Mutational analysis of a minibinder against BshB1

The target is BshB1, a bacterial deacetylase of bacillithiol biosynthesis, and the starting design is a helical minibinder of 63 residues.

Target sequence: MKKTDILAISPHPDDVEIGCSGFILKARKNGYESKIVVATNGQSGLYGDSELRKREAIESSRILTGEDPIFLDEIDGLIENNVKLRKKISNVIRMFKPSIVISPYIKDKHPDHIAISSAVRKAIFSARSNIKELESEMHDVPVHIEMIIDPLYSGFANIVLDVSDVWNEKEKVLSIHSSQRAVIDSYKNFEKILSYSFGLIHSEFFSIRKSILKDVNSFF

Starting design: MPDLAKYIDSREKAKQSVKAFRLYAAGDKREEARQILERAFPDDKKAFDDHMEYLRETYGKNQ

Modelled complex:
Amino acid sequence: MKKTDILAISPHPDDVEIGCSGFILKARKNGYESKIVVATNGQSGLYGDSELRKREAIESSRILTGEDPIFLDEIDGLIENNVKLRKKISNVIRMFKPSIVISPYIKDKHPDHIAISSAVRKAIFSARSNIKELESEMHDVPVHIEMIIDPLYSGFANIVLDVSDVWNEKEKVLSIHSSQRAVIDSYKNFEKILSYSFGLIHSEFFSIRKSILKDVNSFF
Amino acid sequence: MPDLAKYIDSREKAKQSVKAFRLYAAGDKREEARQILERAFPDDKKAFDDHMEYLRETYGKNQ
């Protein structure tokens, strides 16, 4: 299985596209590859059906990364942070051996986002532990950042990423999720205003959980 | 869905809009949110009305 630089974990189709597609696009321009994991097919949403949302996620993942995403087949609206889910996530982390894991921020209104956020935090620990029940070799993820999908919670960000130079590409990727147009239009309105309040044109917002640094030069 | 960015001509107005969005979404401070928007757009009823439409459409179901 191919190693990746960035593993981005999305609760539903469109969450990665909203939260960190700019990060992924900027990283790819610098030669870094990404793999997208989607926990559900969005089967409980008010718009679109499971097959349509799965196709949208596949198409957007191909544009963002050049590859299909991995689906965890969790049930939309009923995601729980349990051992089964954490094992699935840990095994994916060990398979792709990413340098960076991007997952949802813990403060969110959507219970699935909270469940995935907390499950990924624990799965990163399990991925680096000597647990015989997990597949593949242990992997210690050196960087864990959390994407703030809902701009209401952007005040908790400790990373603000300028994505203005890739916004046109991000917007194209967002438009693939046509079944979610109302949610995406609402996000775009808030994002524009929020970015302007930072003196930027377009932004993505993150909270860094962990960074293993080999040298202090990264600060300078 | 109205395009709110066209009404934002300063960082201060952008900050006030974000503050109002957060208060409205909380559910128990919607009058405070309305007052912030009214003060931010005092002579632009269209800006105020469009901001309120956005908030109702986006967060009104959390009542």

Residues numbered above 100 belong to the target throughout, and all others to the binder. The binder's N-terminal loop runs along a target helix, touching N189, K192, I193 and Y196. Helix 1 covers the hydrophobic F190, I193 and L194, reaching Y196 through G199 at one end and L152 and S154 at the other. Helix 3 meets S186, N189 and L152.

All structures are models, and the effects on binding are estimates that no experiment has tested. Each round mutates the best design so far, called the parent, and is compared with it.

1. L4→Y changes a loop leucine that rests against target I193 and hydrogen-bonds to N189 through its backbone. Predicted affinity decreases, and the parent is kept. The variant has no reliably modeled placement, but a long, rigid phenol may suit this spot less well than a branched aliphatic side chain.

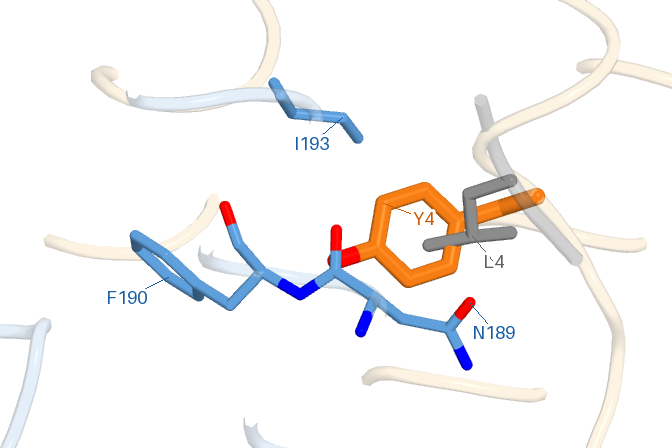
L4→Y near target N189, F190 and I193, with the old side chain gray, the new one orange and target residues blue. Only one of the repeated predictions is pictured each time, with dashes for its possible hydrogen bonds; the text counts only contacts that most of the models share.

2. D3→S/R11→Q alters a loop aspartate that forms a salt bridge with target K192, and a helix 1 arginine that lies against Y196, F198 and G199 while hydrogen-bonding to the S197 backbone. The pair is computed to be strongly unfavorable. Binding geometry becomes uncertain. Serine lacks the charge and glutamine the reach of the original, and either loss could be responsible.

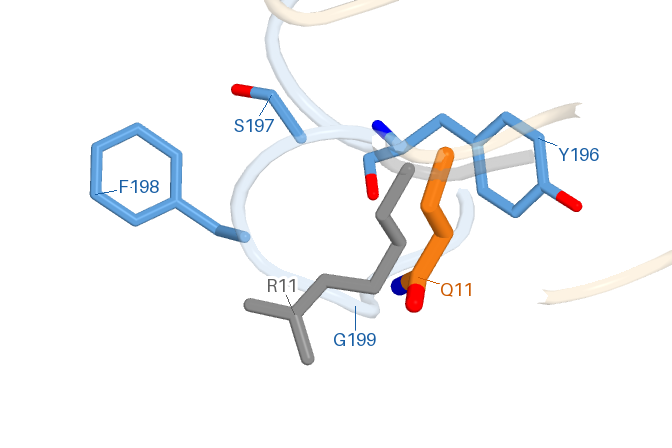
R11→Q, overlaid on the parent's pose, with target Y196, S197, F198 and G199.

3. Y59→K replaces the helix 3 tyrosine in contact with target L152. The variant ranks lower, and its position on the target is unresolved. A flexible, charged lysine is probably a poorer cover for leucine than an aromatic ring.

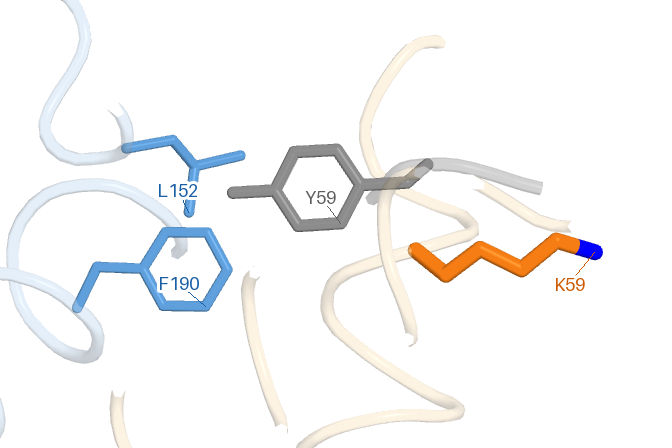
Y59→K beside target L152 and F190.

4. L4→Q puts an amide in place of the leucine that contacts target N189 and I193. It comes out far behind in the prediction, without a dependable binding mode. Glutamine is near leucine in size but polar, so together with round 1 this suggests that both shape and hydrophobicity matter here.

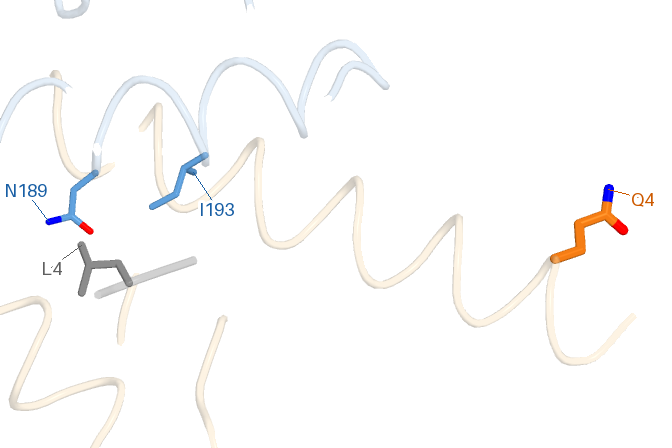
L4→Q, overlaid on the parent's pose, with target N189 and I193.

5. D9→N/A14→R changes a loop aspartate that only grazes target Y196 and a helix 1 alanine set against Y196 and S197. Predicted affinity decreases sharply. No new contacts can be trusted. Arginine may be too large for the alanine's space, although the lost charge at position 9 could contribute.

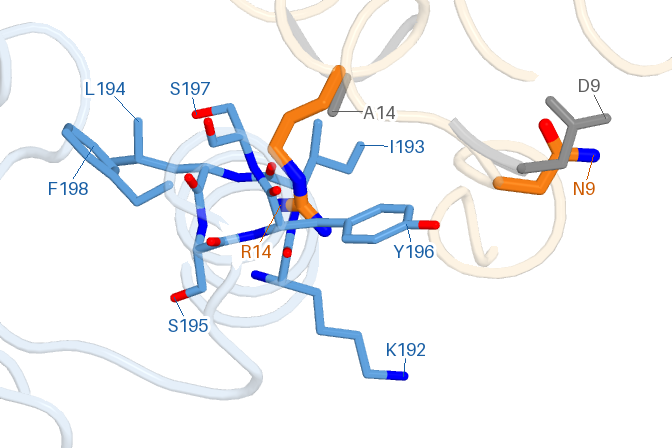
D9→N/A14→R, overlaid on the parent's pose, with target K192 through F198.

6. D9→W/R11→F/Y54→H involves the same peripheral aspartate, the arginine on target Y196 through G199, and a helix 3 tyrosine that leans on S186 and N189 and hydrogen-bonds to the S186 side chain and backbone. The combination is predicted to be highly deleterious, and the model cannot settle on a pose. Phenylalanine has no side-chain donor for S197, and histidine may fall short of S186, but the effects are inseparable.

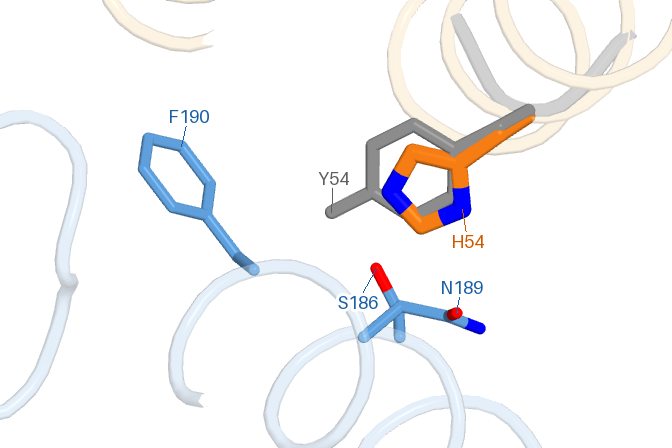
Y54→H, overlaid on the parent's pose, with target S186, N189 and F190.

7. P2→M/D3→N/Y54→N mutates the proline whose backbone hydrogen-bonds to target N189, the aspartate paired with K192, and the tyrosine at S186. This variant ranks much lower and docks ambiguously. A floppier terminus, a neutralized salt bridge and a shortened polar side chain are all plausible causes.

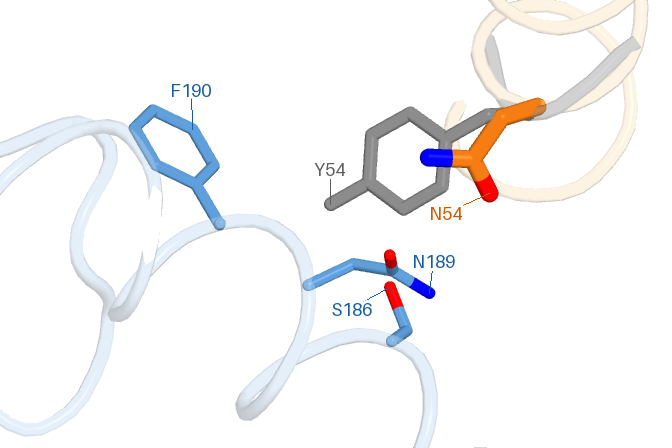
Y54→N, overlaid on the parent's pose, with target S186, N189 and F190.

8. I8→L/R11→F/F21→Y changes the loop isoleucine on target I193 and Y196, the arginine bonded to S197, and the helix 1 phenylalanine on F190 and I193. The set is computed to be very unfavorable, leaving the interface ill defined. R11→F recurs from round 6, which makes it a suspect, though a new hydroxyl on the hydrophobic patch could also be costly.

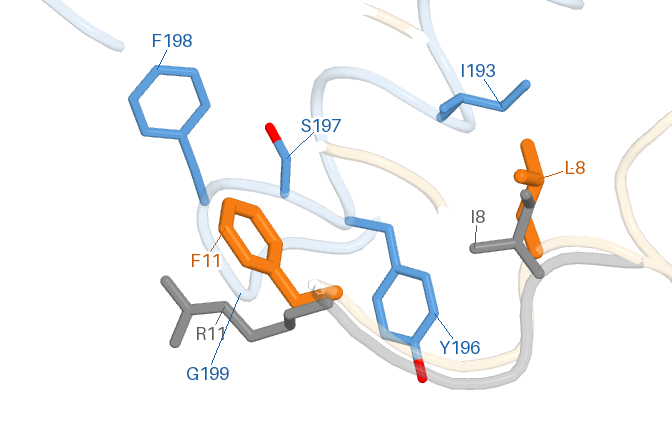
I8→L and R11→F, overlaid on the parent's pose, with target I193 and Y196 through G199.

9. D44→N neutralizes a loop aspartate that has no persistent contact with the target. Predicted affinity increases, and this variant becomes the parent. The asparagine also stays off the target, so contacts do not explain the gain. An effect on the binder's own loop or net charge is possible.

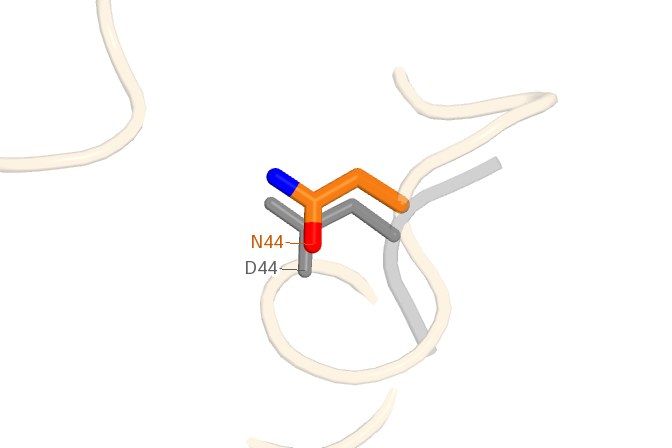
D44→N, with no target residue close enough to be drawn.

10. L4→F/D49→E changes the leucine at target N189 and I193 along with a helix 3 aspartate outside the interface. The variant comes out far behind in the prediction and has no credible docked arrangement. Trouble with a ring at position 4 would agree with round 1, but D49→E cannot be excluded.

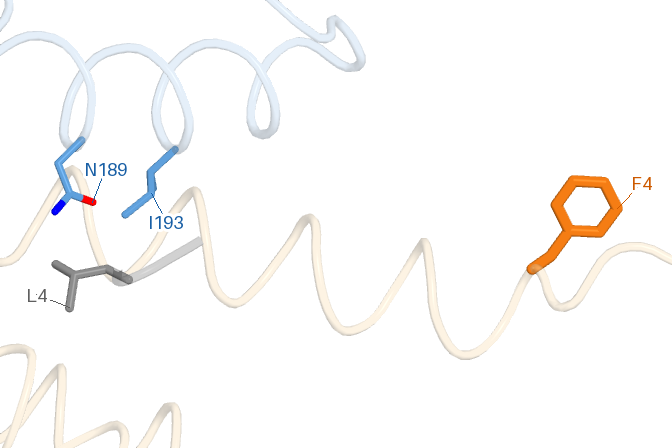
L4→F, overlaid on the parent's pose, with target N189 and I193.

11. T58→N replaces a helix 3 threonine that hydrogen-bonded to target S186 in the starting design but only brushes it in this parent. The mutation is predicted to be strongly deleterious. With the placement uncertain, so slight an original contact offers little explanation.

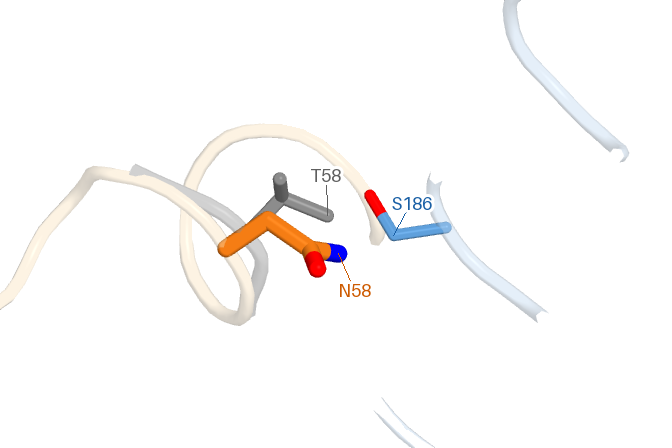
T58→N, overlaid on the parent's pose, with target S186.

12. A40→V enlarges a helix 2 alanine that makes no lasting contact with the target. Predicted affinity decreases steeply, and no pose is well supported. Interface contacts give no reason, so any effect presumably acts through the binder's own packing.

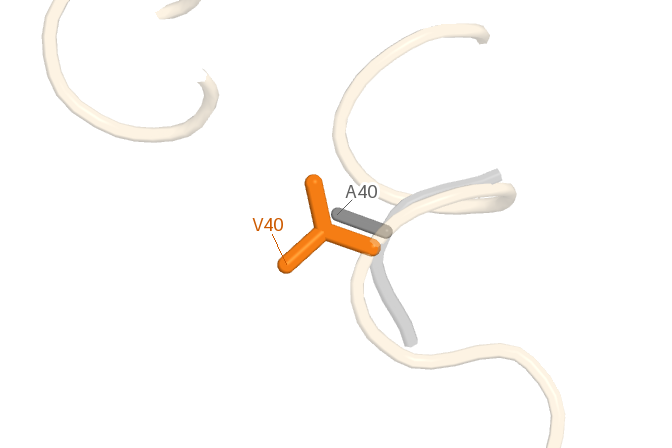
A40→V, overlaid on the parent's pose, with no target residue close enough to be drawn.

13. S17→A/A40→V/T58→N combines the two preceding mutations with one at a helix 1 serine that just skims target I193. The combination is computed to be favorable and becomes the parent. N58 hydrogen-bonds to S186, while A17 remains marginal and V40 off the interface. Elsewhere, the salt bridge from D3 to K192 is regained, and D9 and S10 form backbone hydrogen bonds to Y196. Alanine's helix propensity may help seat the binder, but S17→A is never tested alone. Evidently the other two mutations depend on context, since each ranks far lower by itself.

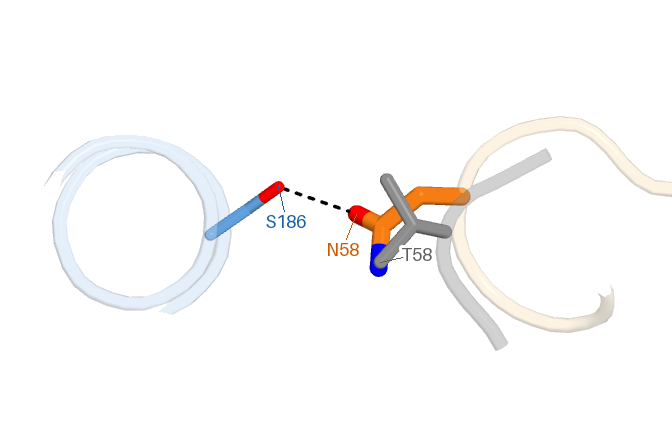
T58→N beside target S186.

14. A5→G/H51→F changes a loop alanine lying against target K192 and a helix 3 histidine at the fringe of I193. The variant comes out ahead in the prediction and is carried forward. F51 now packs against I193, G5 only glances off N189, K192 and I193, and the S10 bond to Y196 disappears. Better hydrophobic cover of I193 is a reasonable explanation, although the added flexibility of glycine may share the credit.

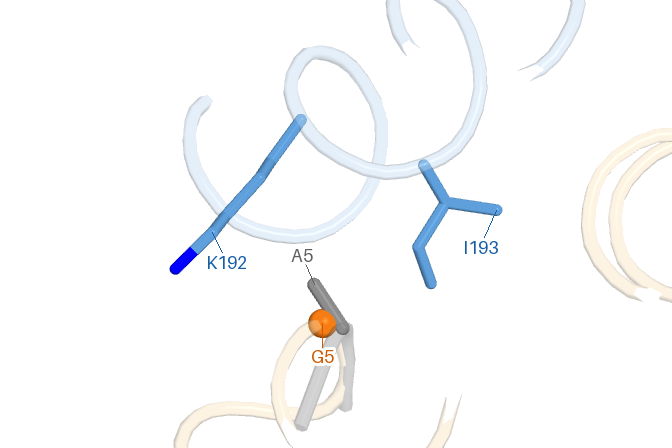
A5→G near target K192 and I193.

15. L4→F/A14→R enlarges the leucine that contacts target N189 and I193 and the alanine facing Y196 and S197. The result ranks much lower, with no trustworthy model of the complex. Both mutations fare similarly with other partners in rounds 5 and 10, which is consistent with limited room at these sites but isolates neither.

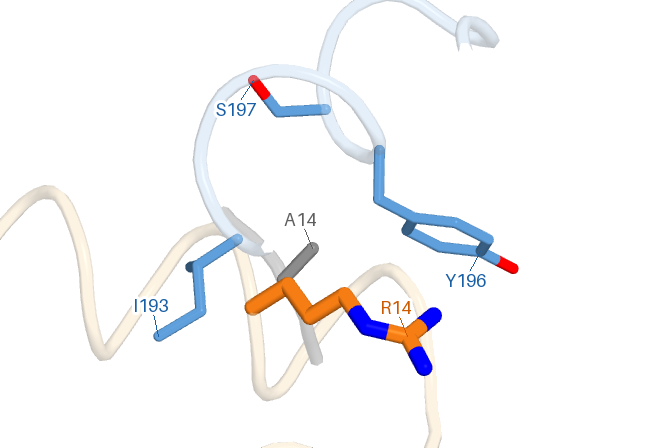
A14→R with target I193, Y196 and S197.

16. I8→M/R22→Q alters the isoleucine now resting on target Y196 and the helix 1 arginine that hydrogen-bonds to S154 and the L152 backbone. The pair is predicted to be severely deleterious, and the binder's orientation is left in doubt. Glutamine may be too short to reach those partners, and flexible methionine may hold Y196 less firmly.

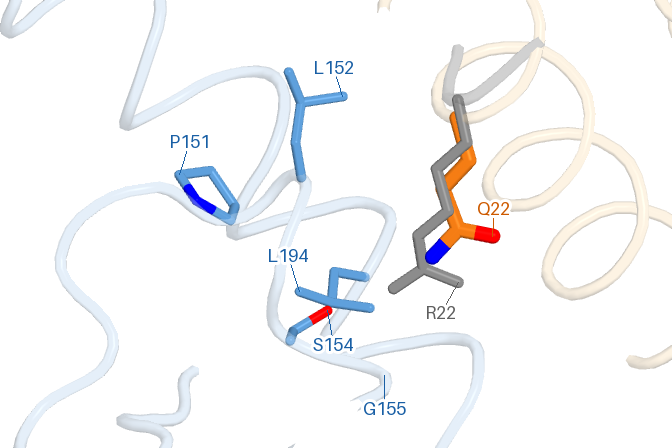
R22→Q, overlaid on the parent's pose, with target P151, L152, S154, G155 and L194.

17. V18→T/F21→M changes the helix 1 valine that sits on target F190, I193 and L194, and the phenylalanine on F190 and I193. Predicted affinity decreases greatly, so the parent stands. T18 makes only faint contact with the valine's partners, and M21 keeps F190 but loses I193. R22 gains contact with L152, which apparently cannot offset the thinner, more polar cover over the hydrophobic patch.

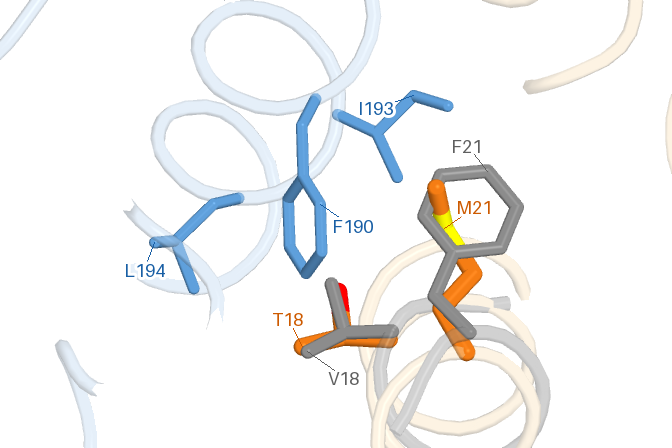
V18→T/F21→M with target F190, I193 and L194.

The best design overall is that of round 14, which carries A5→G/S17→A/A40→V/D44→N/H51→F/T58→N. It ranks far higher than the starting design, and its interface is modeled with confidence.

Final design: MPDLGKYIDSREKAKQAVKAFRLYAAGDKREEARQILERVFPDNKKAFDDFMEYLRENYGKNQ

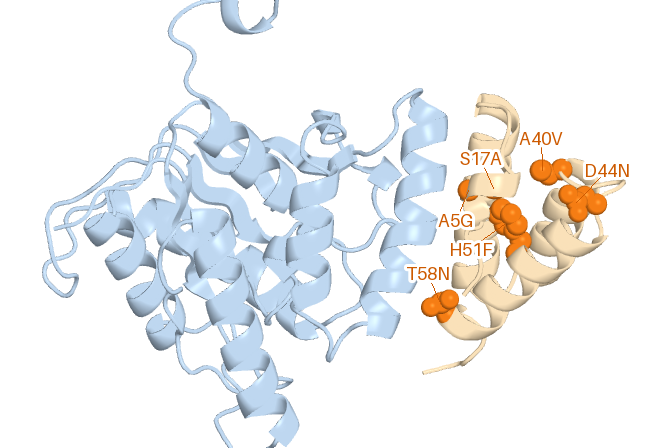
The whole final complex, with the target pale blue, the binder pale orange and side chains that differ from the start as orange spheres.

The predictions favor a binder that covers target F190, I193 and L194 with close-fitting nonpolar side chains: leucine at position 4, valine at 18, and phenylalanine at 21 and 51. On the flanks, the preferred design places isoleucine at 8 against Y196, a small alanine at 14 against Y196 and S197, and A25 and the ring of Y59 against L152.

Around this patch, the models favor polar groups that reach specific partners. D3 pairs with target K192, R11 with the S197 backbone, R22 with S154 and the L152 backbone, and Y54 and N58 with S186, while the backbone of the N-terminal loop bonds to N189 and Y196.

The predictions argue most directly against tyrosine or glutamine at position 4 and lysine at 59. On the weaker evidence of combined mutations, they also discourage bulk at 14, weakened hydrophobic cover at 18 and 21, loss of the charge at 3, and replacement of R11, R22 or Y54. The favorable rounds all leave these residues intact and change peripheral or non-contacting positions, where mutations are best judged in combination.